Fitting a helical minibinder to a ferredoxin domain-containing protein

A surface that mixes oily and charged side chains poses an awkward chemical problem. A binder gains by shielding the oily parts from water, but each charge it covers needs a partner to replace the water it loses. Our target, a (2Fe-2S) ferredoxin domain-containing protein from a Bacillota bacterium, offers such a surface, with methionines, leucines and valines among arginines and glutamates.

The target sequence, which may be one domain of the protein: MMMTVAQLNSIRDRVRKELLIREPHNRLVVGVGTVGIAAGAREIMAAAMEVVNTLGLDMVVVGEDLSVPAEQMPVVRFIGADGEEITFTSVTASKIREIVKDLADKVGTAENA

The starting binder, 66 residues forming three helices: SFIEREMIRLNRKLRAAIKSLSLEQFEDVLEEFEELEEKASGLNRLKILGYIDFIADMIEEVLKRQ

The predicted pose of the binder on its target:
Amino acid sequence: MMMTVAQLNSIRDRVRKELLIREPHNRLVVGVGTVGIAAGAREIMAAAMEVVNTLGLDMVVVGEDLSVPAEQMPVVRFIGADGEEITFTSVTASKIREIVKDLADKVGTAENA
Amino acid sequence: SFIEREMIRLNRKLRAAIKSLSLEQFEDVLEEFEELEEKASGLNRLKILGYIDFIADMIEEVLKRQ
């Protein structure tokens, strides 16, 4: 399938609207601006999503352009459903897996009562 | 669950696409996530939407480099 920029924008608009109208939920935000990408943020995001899904965590991984100093990237920010924020800087592939596992205690699993 | 196992499988395909920066691989995995979204509900659907958004960003990035 060949994708155009217009088709990509339509997809992203739909997804962003659906994510915005959802009830508050736990989010793990990965900084995917140009500097974050250069620092490896895309691999960090894919690894985070994998661990979250493997453990069945009640948390959604999303990408945003986070405004932080370049020396702090890759940056990852946890935003809890209760509004708690925790920022992690200089995140590596091994560090992101540990961060997600540590957050498991805070978020729980989607299948637990 | 089927949805959760498929998300893991597709995540691995996505990681391969990231390493290759292949437009075709991103488009293939995007299509598979969109098909999976139609079958998913609740939290799993939100997670799939996150994947779709990420892949759309990757496709745009690859197109800019061409």

Every structure and outcome here comes from computation, with nothing measured. Each candidate makes one swap in the binder and is compared with the parent sequence, meaning the best design so far.

1. What happens when we swap phenylalanine 54 to tryptophan, in helix 3? Prediction: computed binding goes down. Phe54 rests against the target's Arg42, Met45 and Met49, all in helix. Tryptophan keeps those neighbours and also reaches Ala46, so touching more of the target is no guarantee of a gain. The larger ring may simply fit this patch less comfortably.

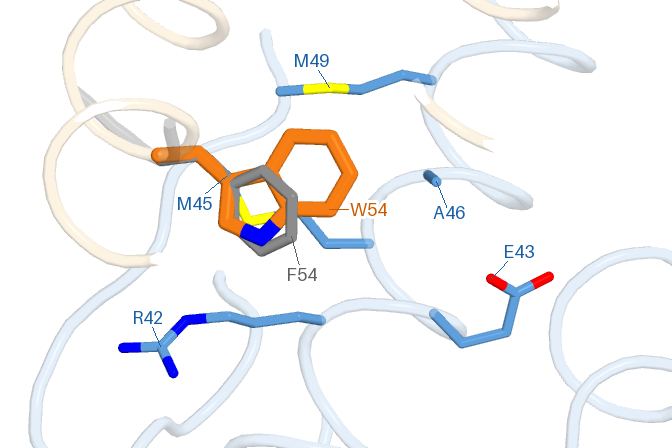
Phenylalanine 54 to tryptophan beside target Arg42, Met45, Ala46 and Met49, with the old side chain gray, the new one orange and target residues blue. These views use one predicted model apiece and draw its polar contacts as dashes; some don't hold up in repeat predictions, and the text doesn't count them.

2. How does leucine 49 to aspartate, also in helix 3, fare? Prediction: computed binding falls sharply. Leucine lies against the target's Val15 and Glu18, while the aspartate candidate cannot be placed on the target with confidence. A likely cause is that the swap removes an oily contact and brings a negative charge toward a glutamate.

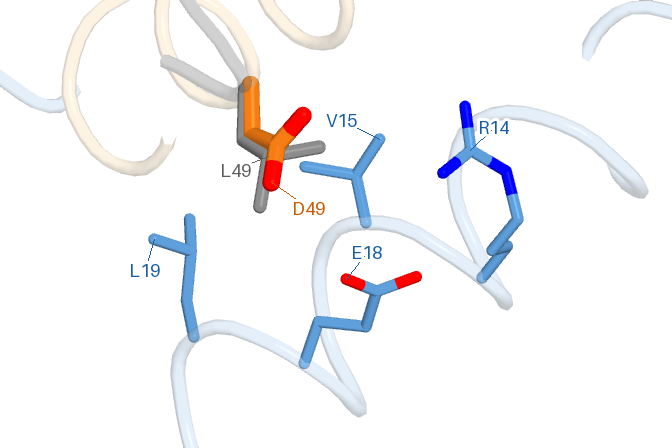
Leucine 49 to aspartate, overlaid on the parent's pose, with target Arg14, Val15, Glu18 and Leu19.

3. What about isoleucine 8 to leucine, in helix 1? Prediction: computed binding stays about level. Both isomers touch the target's Asn53, and leucine adds Thr54. Elsewhere, binder Arg65 comes near the like-charged target Arg42. Position 8 seems to accept either branching pattern, and the parent sequence keeps isoleucine.

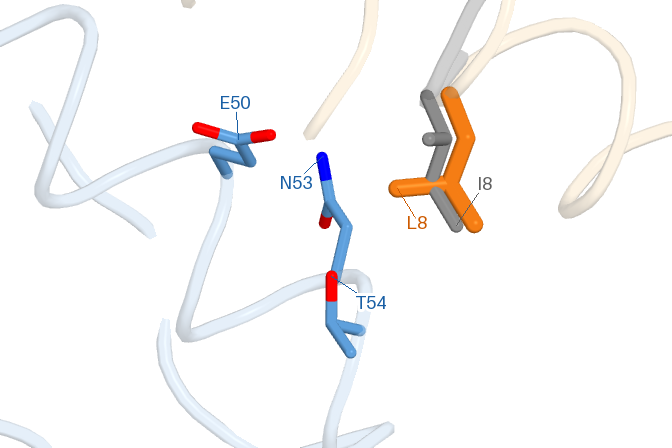
Isoleucine 8 to leucine near target Glu50, Asn53 and Thr54.

4. Does glutamate 27 to glutamine, in helix 2, make a difference? Prediction: there is little change in computed binding. Glu27 leans on Met2 and Met3 at the target's N-terminus and hydrogen-bonds to the Met3 backbone. Neutral glutamine only grazes these methionines, which suggests that the hydrogen bond contributes little. Glutamate stays.

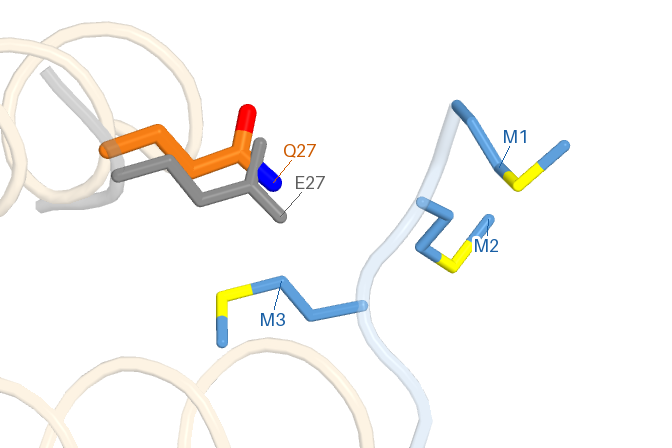
Glutamate 27 to glutamine beside target Met1, Met2 and Met3.

5. What follows from tyrosine 51 to phenylalanine, in helix 3? Prediction: down goes computed binding. Tyrosine sets its ring against target Met49 and forms a hydrogen bond with target Asn53. Phenylalanine touches both residues but cannot make that bond. Since only the hydroxyl is removed, this polar link is probably worth having.

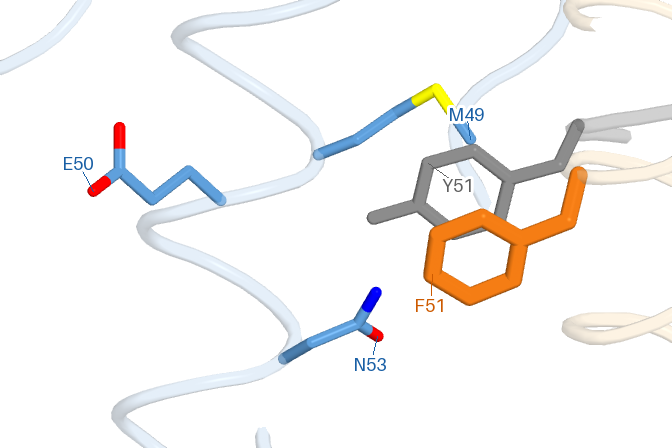
Tyrosine 51 to phenylalanine with target Met49, Glu50 and Asn53.

6. How does the design respond to lysine 19 to phenylalanine, in helix 1? Prediction: computed binding holds roughly steady. Lysine just brushes the target's Glu43, and the ring finds no lasting partner. Nearby, binder Arg15 settles against target Glu50 and away from target Arg97, while binder Arg65 approaches target Arg42. Position 19 appears peripheral, and the swap is set aside.

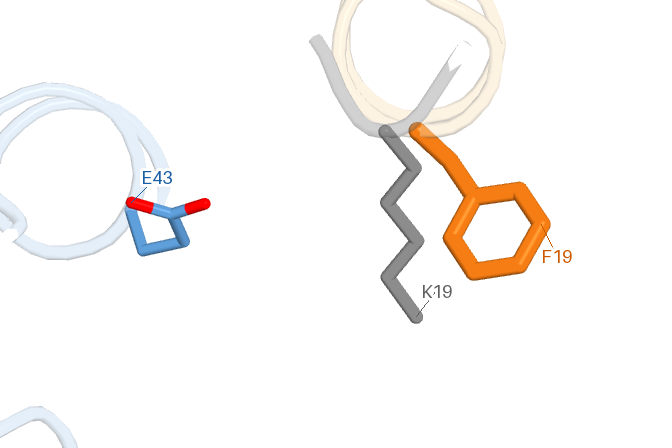
Lysine 19 to phenylalanine, shown with target Glu43.

7. What comes of glutamate 60 to serine, late in helix 3? Prediction: computed binding goes up. Glu60 forms a salt bridge with the target's Arg12, whereas serine merely skims target Leu8. Yet the arginine is well looked after: binder Asp53 now pairs with it, giving up contact with target Val15, and binder Asp57 packs against it. Binder Arg15 also leaves target Arg97, although binder Arg65 nears target Arg42. Perhaps removing an acid from a crowded cluster lets the others engage Arg12 better. Ser60 joins the parent sequence.

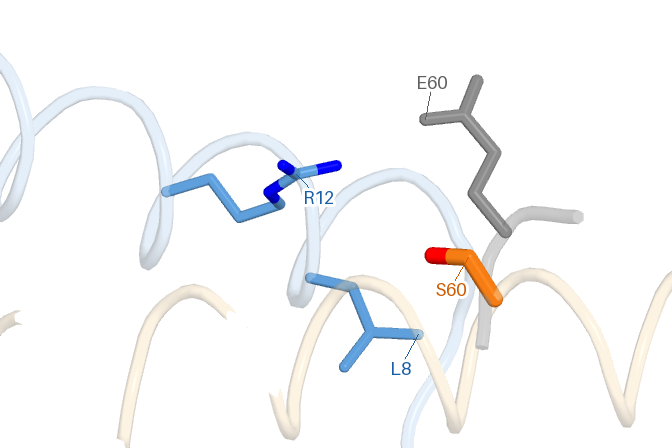
Glutamate 60 to serine near target Leu8 and Arg12.

8. Where does phenylalanine 54 to lysine take us? Prediction: computed binding goes down steeply. The ring that covers target Arg42, Met45 and Met49 is gone, and no reliable pose emerges. A positive charge is presumably a poor match for methionines flanked by an arginine. Taken with the tryptophan result, this points to a nonpolar side chain of about phenylalanine's size.

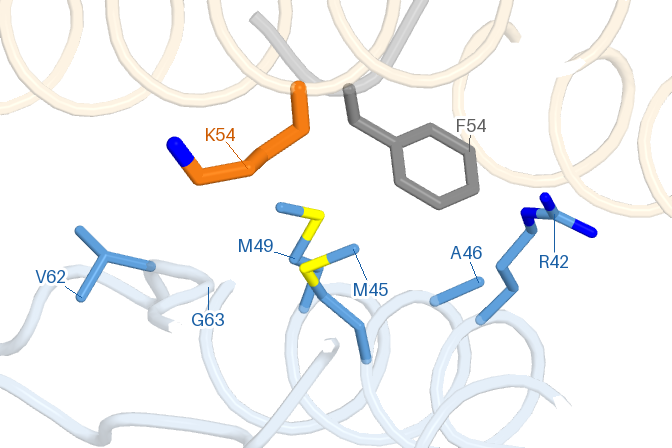
Phenylalanine 54 to lysine with target Arg42, Met45, Ala46 and Met49.

9. What is the effect of glutamate 27 to lysine? Prediction: the candidate loses computed binding. Glutamate touches target Met2 and bonds to the Met3 backbone, while lysine touches Met3 and bonds to the backbone of Met1. That rearrangement does not clearly explain the loss. Since glutamine is tolerated, the arrival of a positive charge may matter more than the departure of a negative one.

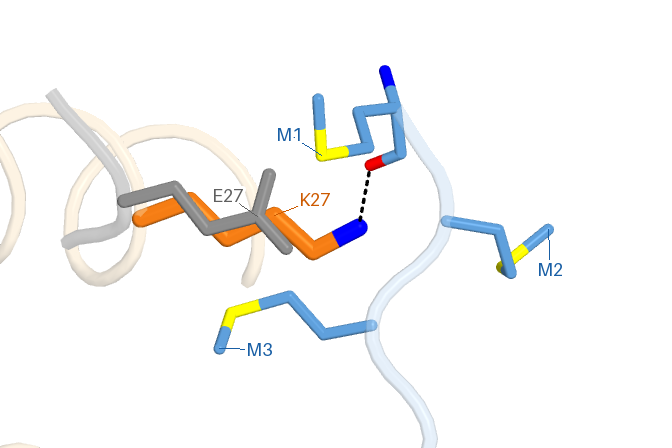
Glutamate 27 to lysine next to target Met1, Met2 and Met3.

10. How about leucine 30 to arginine, in helix 2? Prediction: a large drop in computed binding follows. Both side chains contact the target's Met3, and binder Asp53 even regains target Val15, so the contacts alone do not account for it. Plausibly, arginine's charged tip is costly to shelter in a spot that suits an oily leucine.

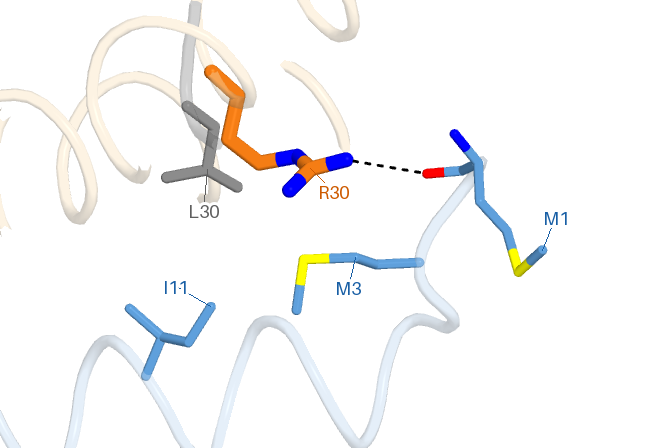
Leucine 30 to arginine with target Met1, Met3 and Ile11.

11. What does alanine 56 to lysine do in helix 3? Prediction: computed binding declines. Alanine sits against target Arg12, whereas lysine reaches target Asp13 and makes a salt bridge. But the pose shifts: binder Glu27 loses its bond to target Met3, binder Leu30 leaves that same methionine, and binder Glu37 parts from target Arg14. Binder Arg15 also returns toward target Arg97. The new bridge apparently cannot pay for the disruption.

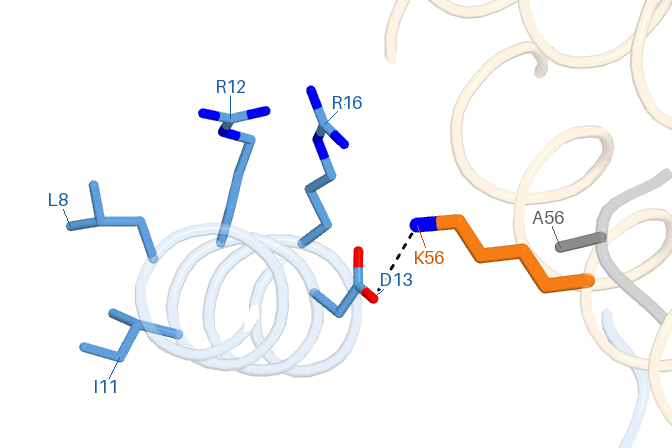
Alanine 56 to lysine among target Leu8, Arg12, Asp13 and Arg16.

12. How does leucine 46 to valine, early in helix 3, turn out? Prediction: computed binding goes down. Leucine spans the target's helical Leu19 and its loop residues Arg22 and His25. Valine keeps the loop contacts but trades Leu19 for Val60, on a target strand. Losing the leucine-to-leucine contact may be the cost, even though binder Arg12 gains a salt bridge with target Glu50.

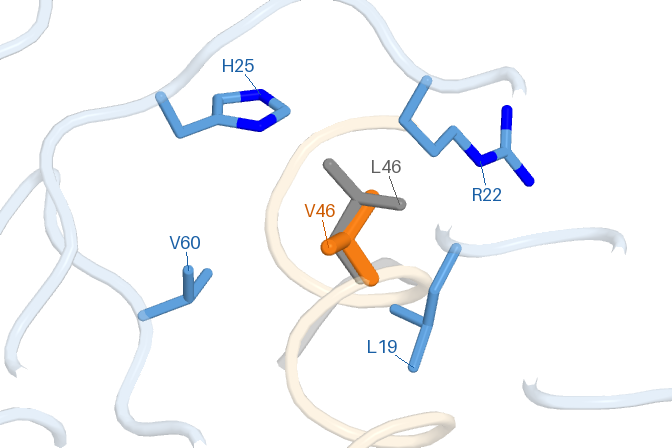
Leucine 46 to valine with target Leu19, Arg22, His25 and Val60.

13. And glycine 42 to tryptophan, in the loop before helix 3? Prediction: the swap lowers computed binding. Neither residue keeps a steady hold on the target, but binder Leu46 loses contact with target Leu19. Glycine allows backbone angles that other residues resist, so replacing it could disturb the turn that positions the helix.

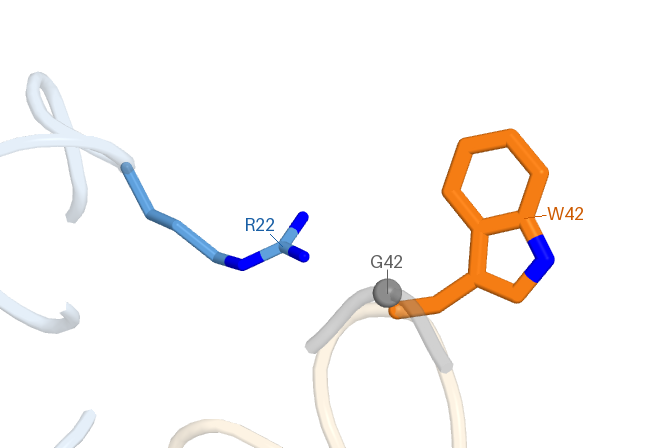
Glycine 42 to tryptophan, shown with target Arg22.

14. What happens with glutamate 27 to aspartate? Prediction: computed binding is essentially unchanged. The shorter acid makes only glancing contact with target Met3, giving up the backbone hydrogen bond and the packing on Met2. Binder Leu30 also slips off Met3. These particular contacts again look dispensable, and Glu27 remains.

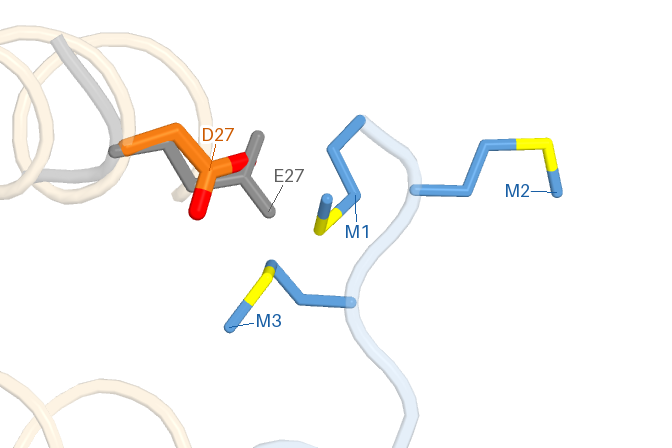
Glutamate 27 to aspartate near target Met1, Met2 and Met3.

15. What if we swap glutamate 27 to arginine? Prediction: computed binding ends up lower. Arginine lies against target Met3 without glutamate's backbone bond or Met2 contact. Glutamine and aspartate shed those harmlessly, so charge is the better explanation. Both positive residues do worse here, possibly because the target's N-terminal amino group is nearby.

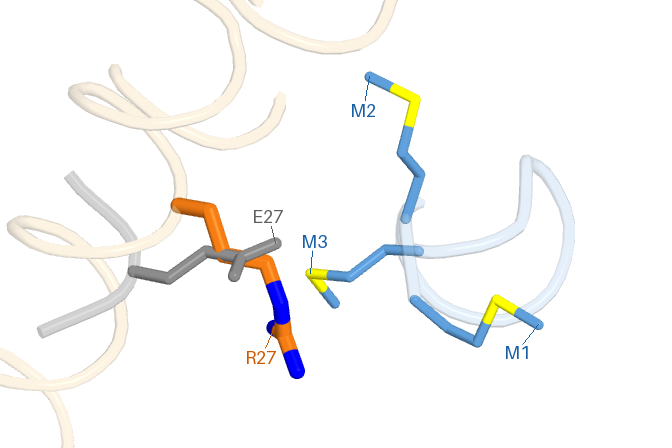
Glutamate 27 to arginine alongside target Met1, Met2 and Met3.

16. What does glutamate 4 to lysine bring, at the start of helix 1? Prediction: up goes computed binding. Glutamate scarcely reaches Asn112 in the target's C-terminal tail, while lysine forms a salt bridge with neighbouring Glu111. A positive side chain seems to suit this acidic end of the target. The parent sequence now carries Lys4 along with Ser60.

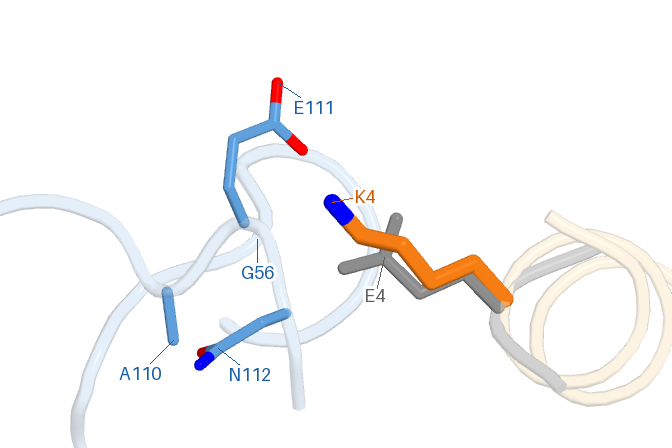
Glutamate 4 to lysine with target Ala110, Glu111 and Asn112.

17. How does leucine 46 to tyrosine compare? Prediction: computed binding decreases. Leucine's contacts with target Leu19 and Arg22 disappear, and the ring rests on target Val60 instead. Smaller valine and larger tyrosine both abandon Leu19, which suggests that leucine has the shape to reach it.

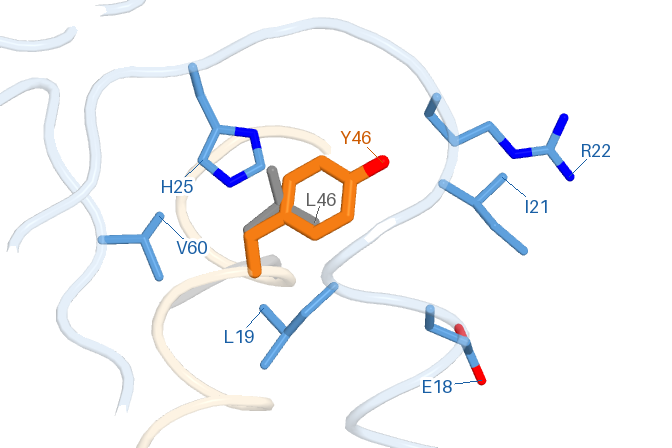
Leucine 46 to tyrosine among target Leu19, Arg22, His25 and Val60.

18. What results from leucine 43 to methionine, at the start of helix 3? Prediction: computed binding rises. Leucine touches the target's Asp58 and Ala110. Methionine keeps both and extends to Met59 and Val60, probably because its flexible, unbranched chain can follow the surface from loop to strand. Binder Lys4 now packs on target Asn112 and hydrogen-bonds to it and to the Ala110 backbone, while binder Met58 leaves target Arg42. Met43 is kept.

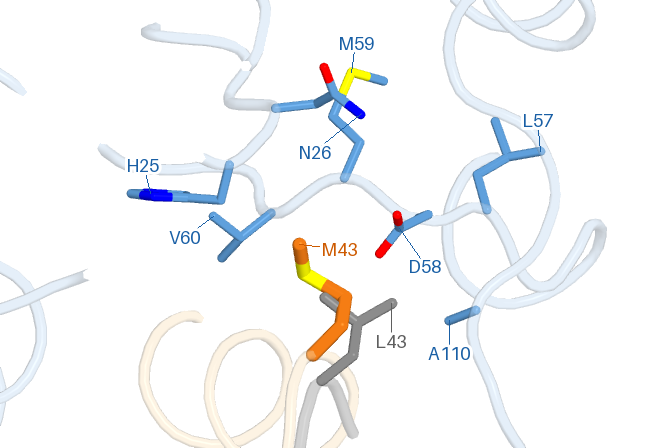
Leucine 43 to methionine with target Asp58, Met59, Val60 and Ala110.

The best design overall combines glutamate 60 to serine, glutamate 4 to lysine and leucine 43 to methionine. Its computed binding is far above that of the starting binder, and its interface is modelled with confidence.

Its sequence: SFIKREMIRLNRKLRAAIKSLSLEQFEDVLEEFEELEEKASGMNRLKILGYIDFIADMISEVLKRQ

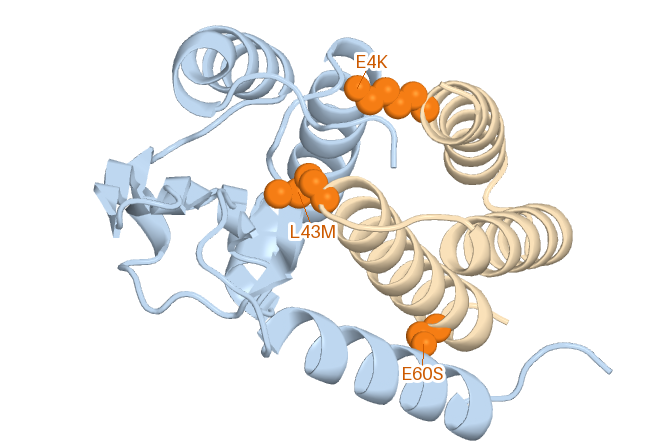
The final complex, with the target pale blue, the binder pale orange and side chains that differ from the start as orange spheres.

So what does this target want? The predictions favor well-fitted nonpolar side chains along the binder's helix 3: Met43 across target Asp58 to Val60, Leu46 and Leu49 against the stretch around target Leu19, and Phe54 over target Met45 and Met49. They also favor Tyr51 with its hydroxyl for target Asn53, a small Ala56 against target Arg12, and Leu30 in helix 2 beside target Met3.

Around that core, the models favor binder Asp53 and Asp57 paired with the target's arginines, serine over a further acid at position 60, and lysine at position 4 facing the target's tail. Positions 8 and 19 tolerate the swaps tried, and 27 accepts an acid or glutamine. The predictions argue against positive charge at binder positions 27, 30, 54 and 56, aspartate at 49, resizing Leu46, enlarging Phe54, and putting bulk in place of Gly42.